Scientist: The target is a DUF1934 domain-containing protein from Dolosicoccus paucivorans: MKKDHLKIKTKQTIHYFNPTGYELHEEKVDATLIQLKTYTLLRYTNSKEQQISLKWYPNQNEIELKQPNGSFIFRPREITQTTYATPAGVWLLDVETQVVKWQNDDKRVHLTVNYTLSLHGEKLGKYEFTLQYEQ

The starting design is an 85-residue minibinder: MTKAEKLKAMLERLMEEDPKGAHKRIMAGLKATKDPDKRLEAGLTNLLAKGMDPEDAKALAKEVMNDEELRQVFISKLRKLIGLN

This is the structural model for those sequences.
């Protein structure tokens, strides 16, 4: 087990379906990096004070993103389901993942996840999440 | 005002005045419907029925779900209501 403290930079880009809309959210935060045999774990607190846990499974090319309201599993070219908790009840989201790309060179890691969220058959938007850090 | 603008204003009033109540009405509509393809329509019907006759709410909800522009207005407001970004 190797544990490091570092800065990460995250970006969420959201494209809404008709009418066209666009949102971009960027932040730089402190994170804990933990490297284990079967996965890499990043833990951080975002700007909304939510504790986030992101796991990358290199052998499966799969991302698990845990948030207070639910956990998302990104499997390339698959649809997974997330139970999203709210005060009034639980919503079932379909997560259709197009791309999971984890790029690691000697100095930088760059994660890209492209996905679509749907709620009861209605598409909410196209999402791109990126995360990067220097090592 | 266009139909989309009128729908947007109506949904804002219903959802912003009482977000917890709007959320519960939509969820109740979803749970009362056996047809998965009609759940959002039923949720919207139950929300609209707070402010209008139930048969008018049903007709409007059906119109909304069958019109791409109106549907996107509803979906956009629903996304914000449930806090999904």
């Amino acid at each position: 087990m190797k544990k490091d403290h570092l800065k990460i930079k995250t970006k969420q880009t959201i494209h809404y379906f008709n009418p066209t809309g666009y949102e971009l959210h960027e932040e730089k935060v402190d994170a804990t990096l933990i490297q284990l045999k079967t996965y890499t774990l990043l833990r951080y607190t975002n700007s909304k004070e939510q504790q986030i846990s992101l796991k990358w499974y290199p052998n499966q090319n799969e991302i698990e993103l845990k948030q207070p309201n639910g956990s998302f599993i990104f499997r390339p070219r698959e649809i997974t389901q997330t139970t999203y908790a709210t005060p009034a009840g639980v919503w079932l989201l379909d997560v259709e993942t197009q791309v999971v790309k984890w790029q690691n060179d000697d100095k930088r890691v760059h994660l890209t996840v492209n996905y679509t969220l749907s709620l009861h058959g209605e598409k909410l938007g196209k999402y791109e999440f990126t995360l990067q850090y220097e090592q | 005002m266009t139909k989309a603008e009128k729908l947007k204003a109506m949904l804002e009033r219903l959802m912003e005045e009482d977000p917890k109540g709007a959320h519960k009405r939509i969820m109740a509509g979803l749970k009362a419907t056996k047809d998965p393809d009609k759940r959002l329509e039923a949720g919207l019907t139950n929300l609209l029925a707070k402010g209008m006759d139930p048969e008018d709410a049903k007709a409007l909800a059906k119109e909304v779900m069958n019109d791409e522009e109106l549907r996107q207005v509803f979906i956009s407001k629903l996304r914000k209501l449930i806090g999904l970004n």

Where do they meet?

Colleague: On the target's strands and adjoining loops. Binder helices 2 and 5 surround target Trp91, binder Arg71 forms a salt bridge with target Glu122, and Leu84 in the binder's tail rests against target Tyr84, Leu93, Leu117 and Leu124. All structures and effects of sequence changes here are computed predictions, not measurements.

Scientist: What does M27Y/L78Y do?

Colleague: Predicted affinity falls sharply. Binder Met27 in helix 2 and Leu78 in helix 5 both touch target Trp91, and the mutant has no reliable placement. Two tyrosines may crowd that ring.

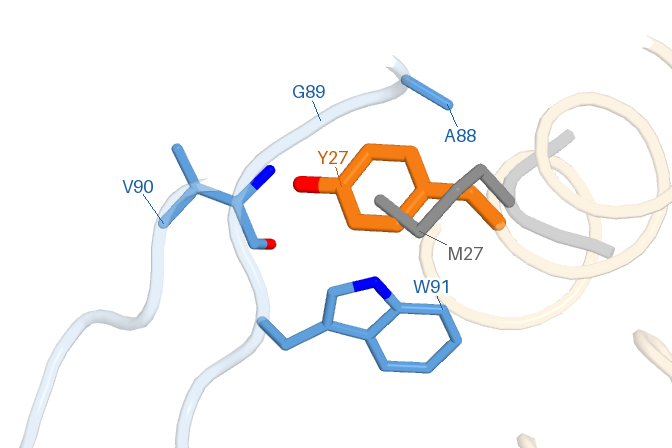
M27Y overlaid on the earlier pose near target Gly89 and Trp91, with the old side chain gray, the new orange and target residues blue. These views use one predicted model apiece and draw its polar contacts as dashes; the text counts only contacts that most of the models share.

Scientist: And M27R/N85R?

Colleague: Predicted affinity is about unchanged, so the starting design remains our template. Arg27 trades target Gly89 and Trp91 for Ala88 and a hydrogen bond to Pro87's backbone. At the previously loose tail end, Arg85 forms a salt bridge with target Glu27 and a hydrogen bond with Ser47, but approaches positive Lys48. The binder shifts, and gains may offset losses.

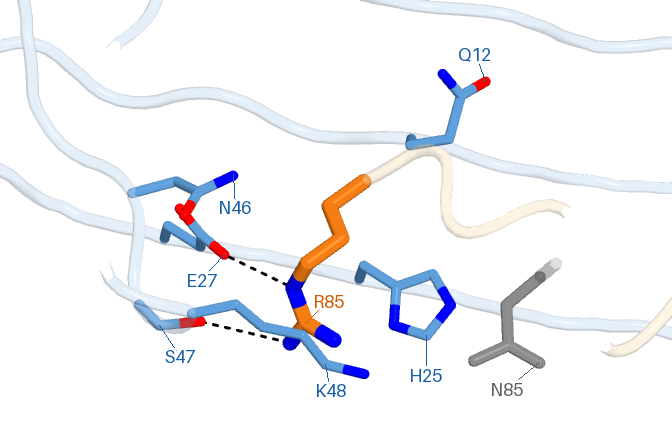
N85R near target Glu27, Ser47 and Lys48, with the old binder overlaid on the new pose.

Scientist: How about R79Y/G83Y?

Colleague: It is predicted to weaken binding greatly. In the template, helix 5's Arg79 hydrogen-bonds to target Tyr16, and the backbone of tail residue Gly83 to target Tyr84. The mutant's position is uncertain; perhaps the tail needs glycine's flexibility, or the arginine's bond matters.

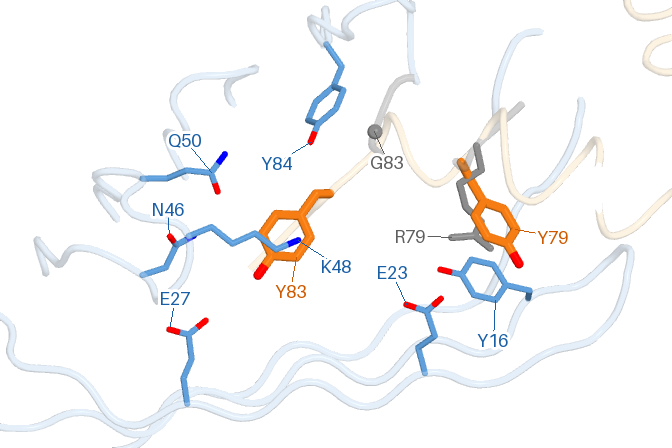
R79Y/G83Y with target Tyr16, Glu23 and Tyr84.

Scientist: What happens with I82S/L84K?

Colleague: Expected affinity drops steeply. Ile82 in helix 5 lies against target Trp91, and binder Leu84 against the target's leucine patch. Polar replacements probably suit these oily surfaces poorly, and no convincing complex emerges.

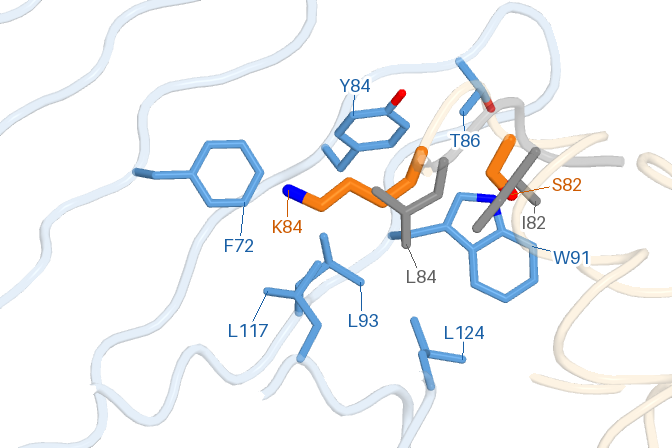
I82S/L84K overlaid on the earlier pose near target Tyr84, Trp91 and Leu117.

Scientist: And H23Y/I82M?

Colleague: This is predicted to strengthen binding, and it becomes the template. In helix 2, His23 hydrogen-bonds to target Trp91; Tyr23 instead lies along target Ala88 through Trp91 and bonds to Val90's backbone. Met82 keeps isoleucine's contact with target Trp91 and also reaches Leu119 and Leu124. Both longer side chains plausibly cover more nonpolar surface, though their contributions can't be separated.

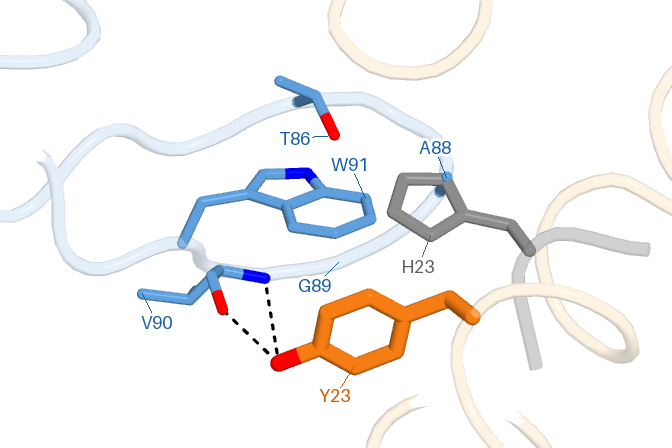
H23Y with target Ala88, Gly89, Val90 and Trp91.

Scientist: What about L40T/N85I?

Colleague: Predicted affinity falls far below the template's. Helix 3's Leu40 touches target Leu119, His120 and Glu122, while binder Asn85 now makes a backbone hydrogen bond to target Tyr16. The mutant can't be placed confidently. Threonine may cover too little, or isoleucine may redirect the tail.

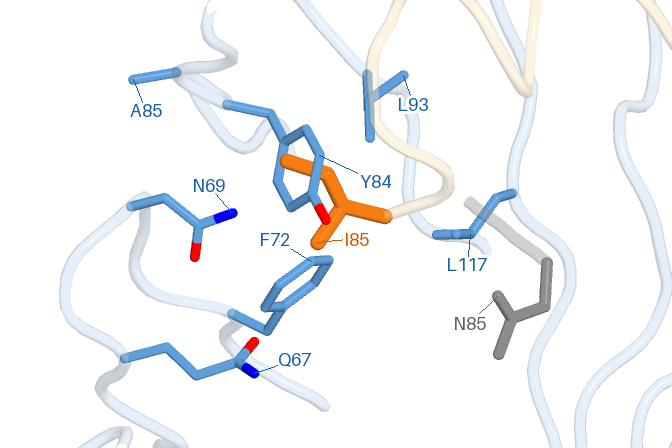
N85I overlaid on the earlier pose near target Phe72, Tyr84 and Leu93.

Scientist: How does P19Y/L78F fare?

Colleague: It is expected to reduce affinity greatly. Helix 2's Pro19 only grazes target Ala88, whereas binder Leu78 sits against target Trp91. No dependable arrangement results. As with tyrosine, a ring at 78 may be too bulky, though losing proline could contribute.

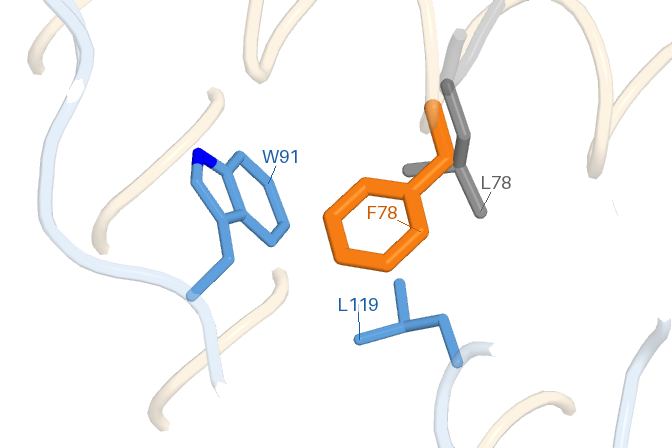
L78F overlaid on the earlier pose beside target Trp91 and Leu119.

Scientist: And P19W/L84M?

Colleague: Predicted affinity falls. Trp19 leans on target Pro87 and Ala88, but binder Lys20 loses its Ala88 contact. Met84 keeps target Tyr84, swaps Leu117 for Leu93 and adds a backbone hydrogen bond to Tyr16. These contacts don't readily explain the decline.

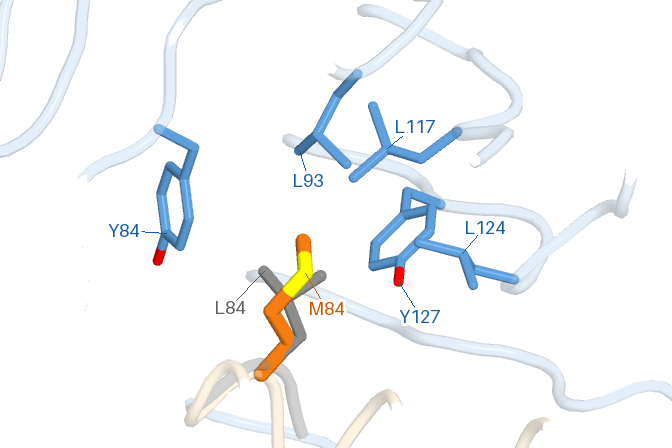
L84M with target Tyr84, Leu93 and Leu117.

Scientist: What does R39Y/N85S do?

Colleague: Binding is predicted to weaken markedly. The mutant's placement is unresolved, although in the template helix 3's Arg39 merely brushes target His120, and binder Asn85 bonds to target Tyr16 through backbone. Such light contacts leave the large loss unexplained.

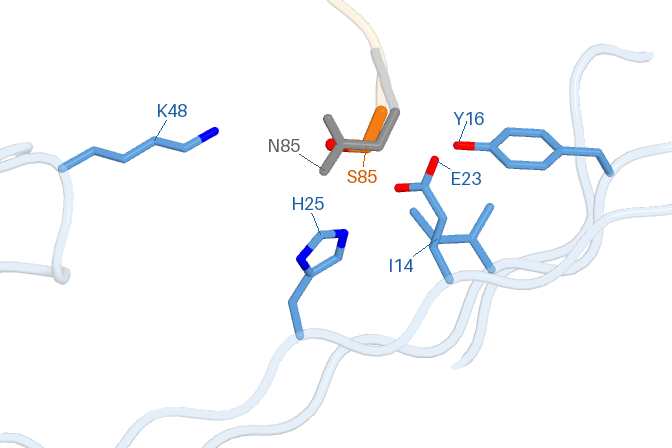
N85S with target Tyr16, His25 and Lys48.

Scientist: And E69D/L78D, both in helix 5?

Colleague: Predicted affinity plunges. Binder Glu69 hardly reaches target Asn18, so suspicion falls on replacing Leu78, since aspartate would put a charge against target Trp91. Without a trustworthy structure for the mutant, that remains an inference.

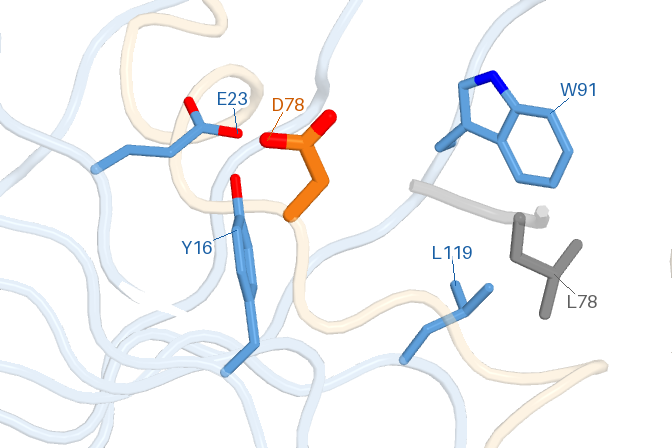
L78D overlaid on the earlier pose near target Trp91 and Leu119.

Scientist: How about Q72R/L84Q?

Colleague: That pair is expected to reduce affinity severely. Helix 5's Gln72 touches target Asn18, and binder Leu84 touches target Tyr84 and Leu117. The mutant finds no clear fit, possibly because glutamine's amide is costly to bury in that hydrophobic patch.

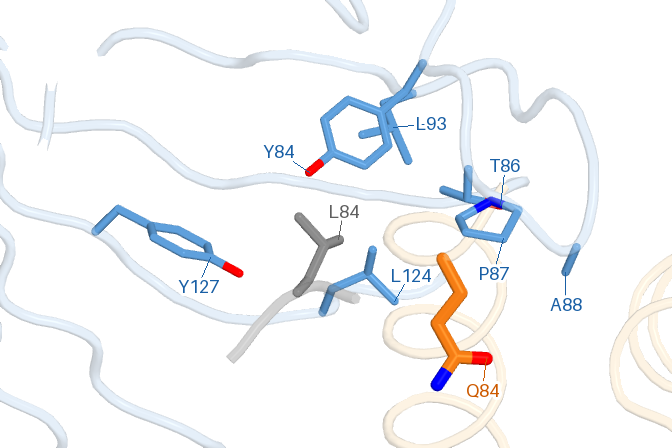
L84Q overlaid on the earlier pose near target Tyr84, Leu93 and Leu124.

Scientist: What about R71A/N85I?

Colleague: It is predicted to weaken binding substantially. Alanine in helix 5 cannot keep Arg71's salt bridge to target Glu122, and isoleucine may disturb the tail's bond to target Tyr16. Either could explain why no reliable complex appears.

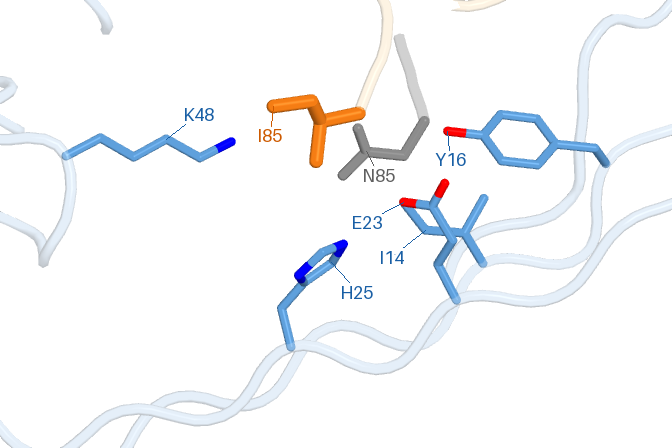
N85I with target Ile14, Tyr16 and His25.

Scientist: And L40I/L81F?

Colleague: Predicted affinity rises, and both changes join the template. Ile40 keeps target Leu119 and Glu122 but releases His120, which binder Arg39 now contacts. Phe81 in helix 5 touches target Ala88 and Trp91, as leucine does, perhaps more snugly with its ring. Binder Ile26 also gains target Trp91, and binder Arg79 switches its hydrogen bond from target Leu124's backbone to Tyr16. Neither change can take sole credit.

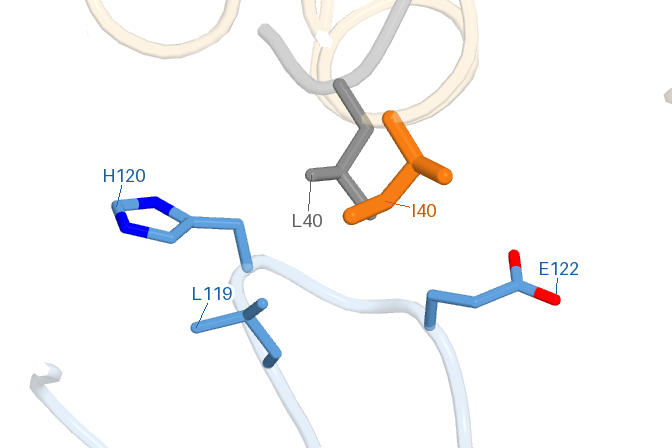
L40I with target Leu119, His120 and Glu122.

Scientist: What happens with M82I/L84M?

Colleague: Predicted affinity falls a long way. Back to isoleucine, binder position 82 keeps target Trp91 and gains Tyr84, but loses Leu93 and Leu124. Met84 retains leucine's partners and adds target Phe72. Shorter reach at 82 may matter, as may methionine's flexibility at 84, since both mutants carrying L84M fare worse.

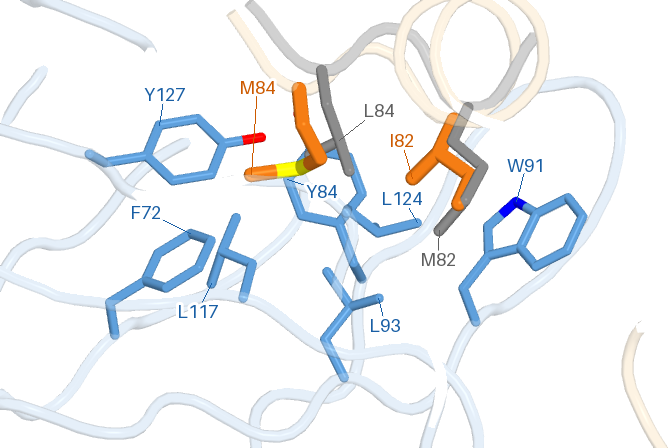
M82I/L84M with target Phe72, Tyr84, Trp91, Leu93 and Leu124.

Scientist: And L47Y/F81Y?

Colleague: A large reduction in affinity is expected. Helix 3's Leu47 has no consistent target contact, so tyrosine there might disrupt the binder's own packing. Tyr81 would bring a hydroxyl to where phenylalanine meets target Ala88 and Trp91. The mutant's placement is too uncertain to tell which matters.

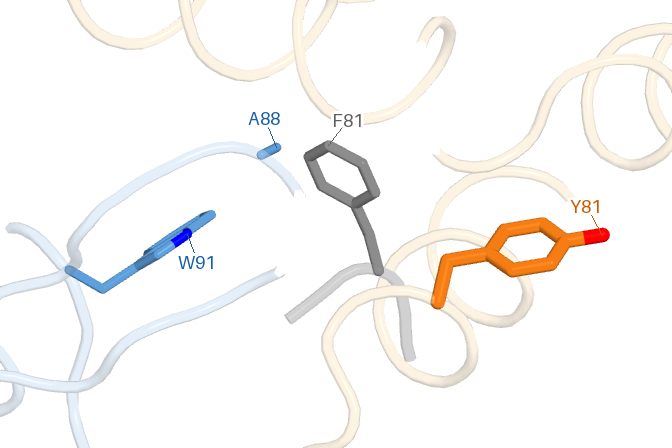
F81Y with target Ala88 and Trp91.

Scientist: How does I40V/L84F fare?

Colleague: It is predicted to weaken binding sharply. Valine shortens the side chain touching target Leu119 and Glu122, while phenylalanine may overfill leucine's place among target Tyr84, Leu93 and Leu117. No credible arrangement emerges to confirm either idea.

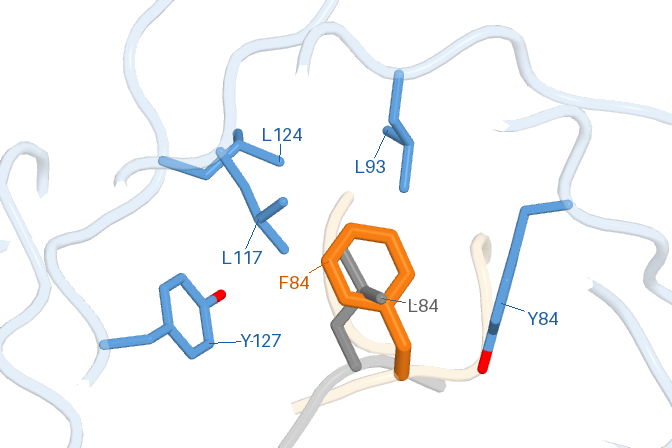
L84F with target Tyr84, Leu93 and Leu117.

Scientist: Which design is best overall?

Colleague: The one carrying H23Y/L40I/L81F/I82M. Its predicted binding is far better than the starting design's, with moderate confidence in the interface. Its sequence is: MTKAEKLKAMLERLMEEDPKGAYKRIMAGLKATKDPDKRIEAGLTNLLAKGMDPEDAKALAKEVMNDEELRQVFISKLRKFMGLN

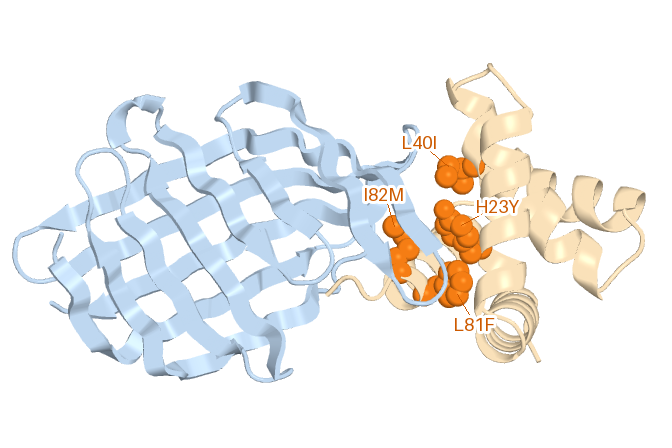
The final complex, with the target pale blue, the binder pale orange and changed side chains as orange spheres.

Scientist: So what does this target want from a binder?

Colleague: The predictions favor a hydrophobic collar around target Trp91: aromatic Tyr23 and Phe81 from the binder, alongside its nonaromatic Ile26, Met27, Leu78 and Met82. Tyr23 adds a hydrogen bond to the target's backbone, and the long Met82 reaches the target's leucines. They also favor binder Leu84 on that leucine patch, Gly83 just before it, and Ile40 against target Leu119. Binder Arg71 and Arg79 supply positive partners for target Glu122 and Glu23.

They disfavor rings or a negative charge at binder position 78, polar or aromatic residues or methionine at 84, smaller side chains at 40 and 82, and isoleucine or serine at 85. Every mutant pairs two changes, so each preference for a single position is tentative.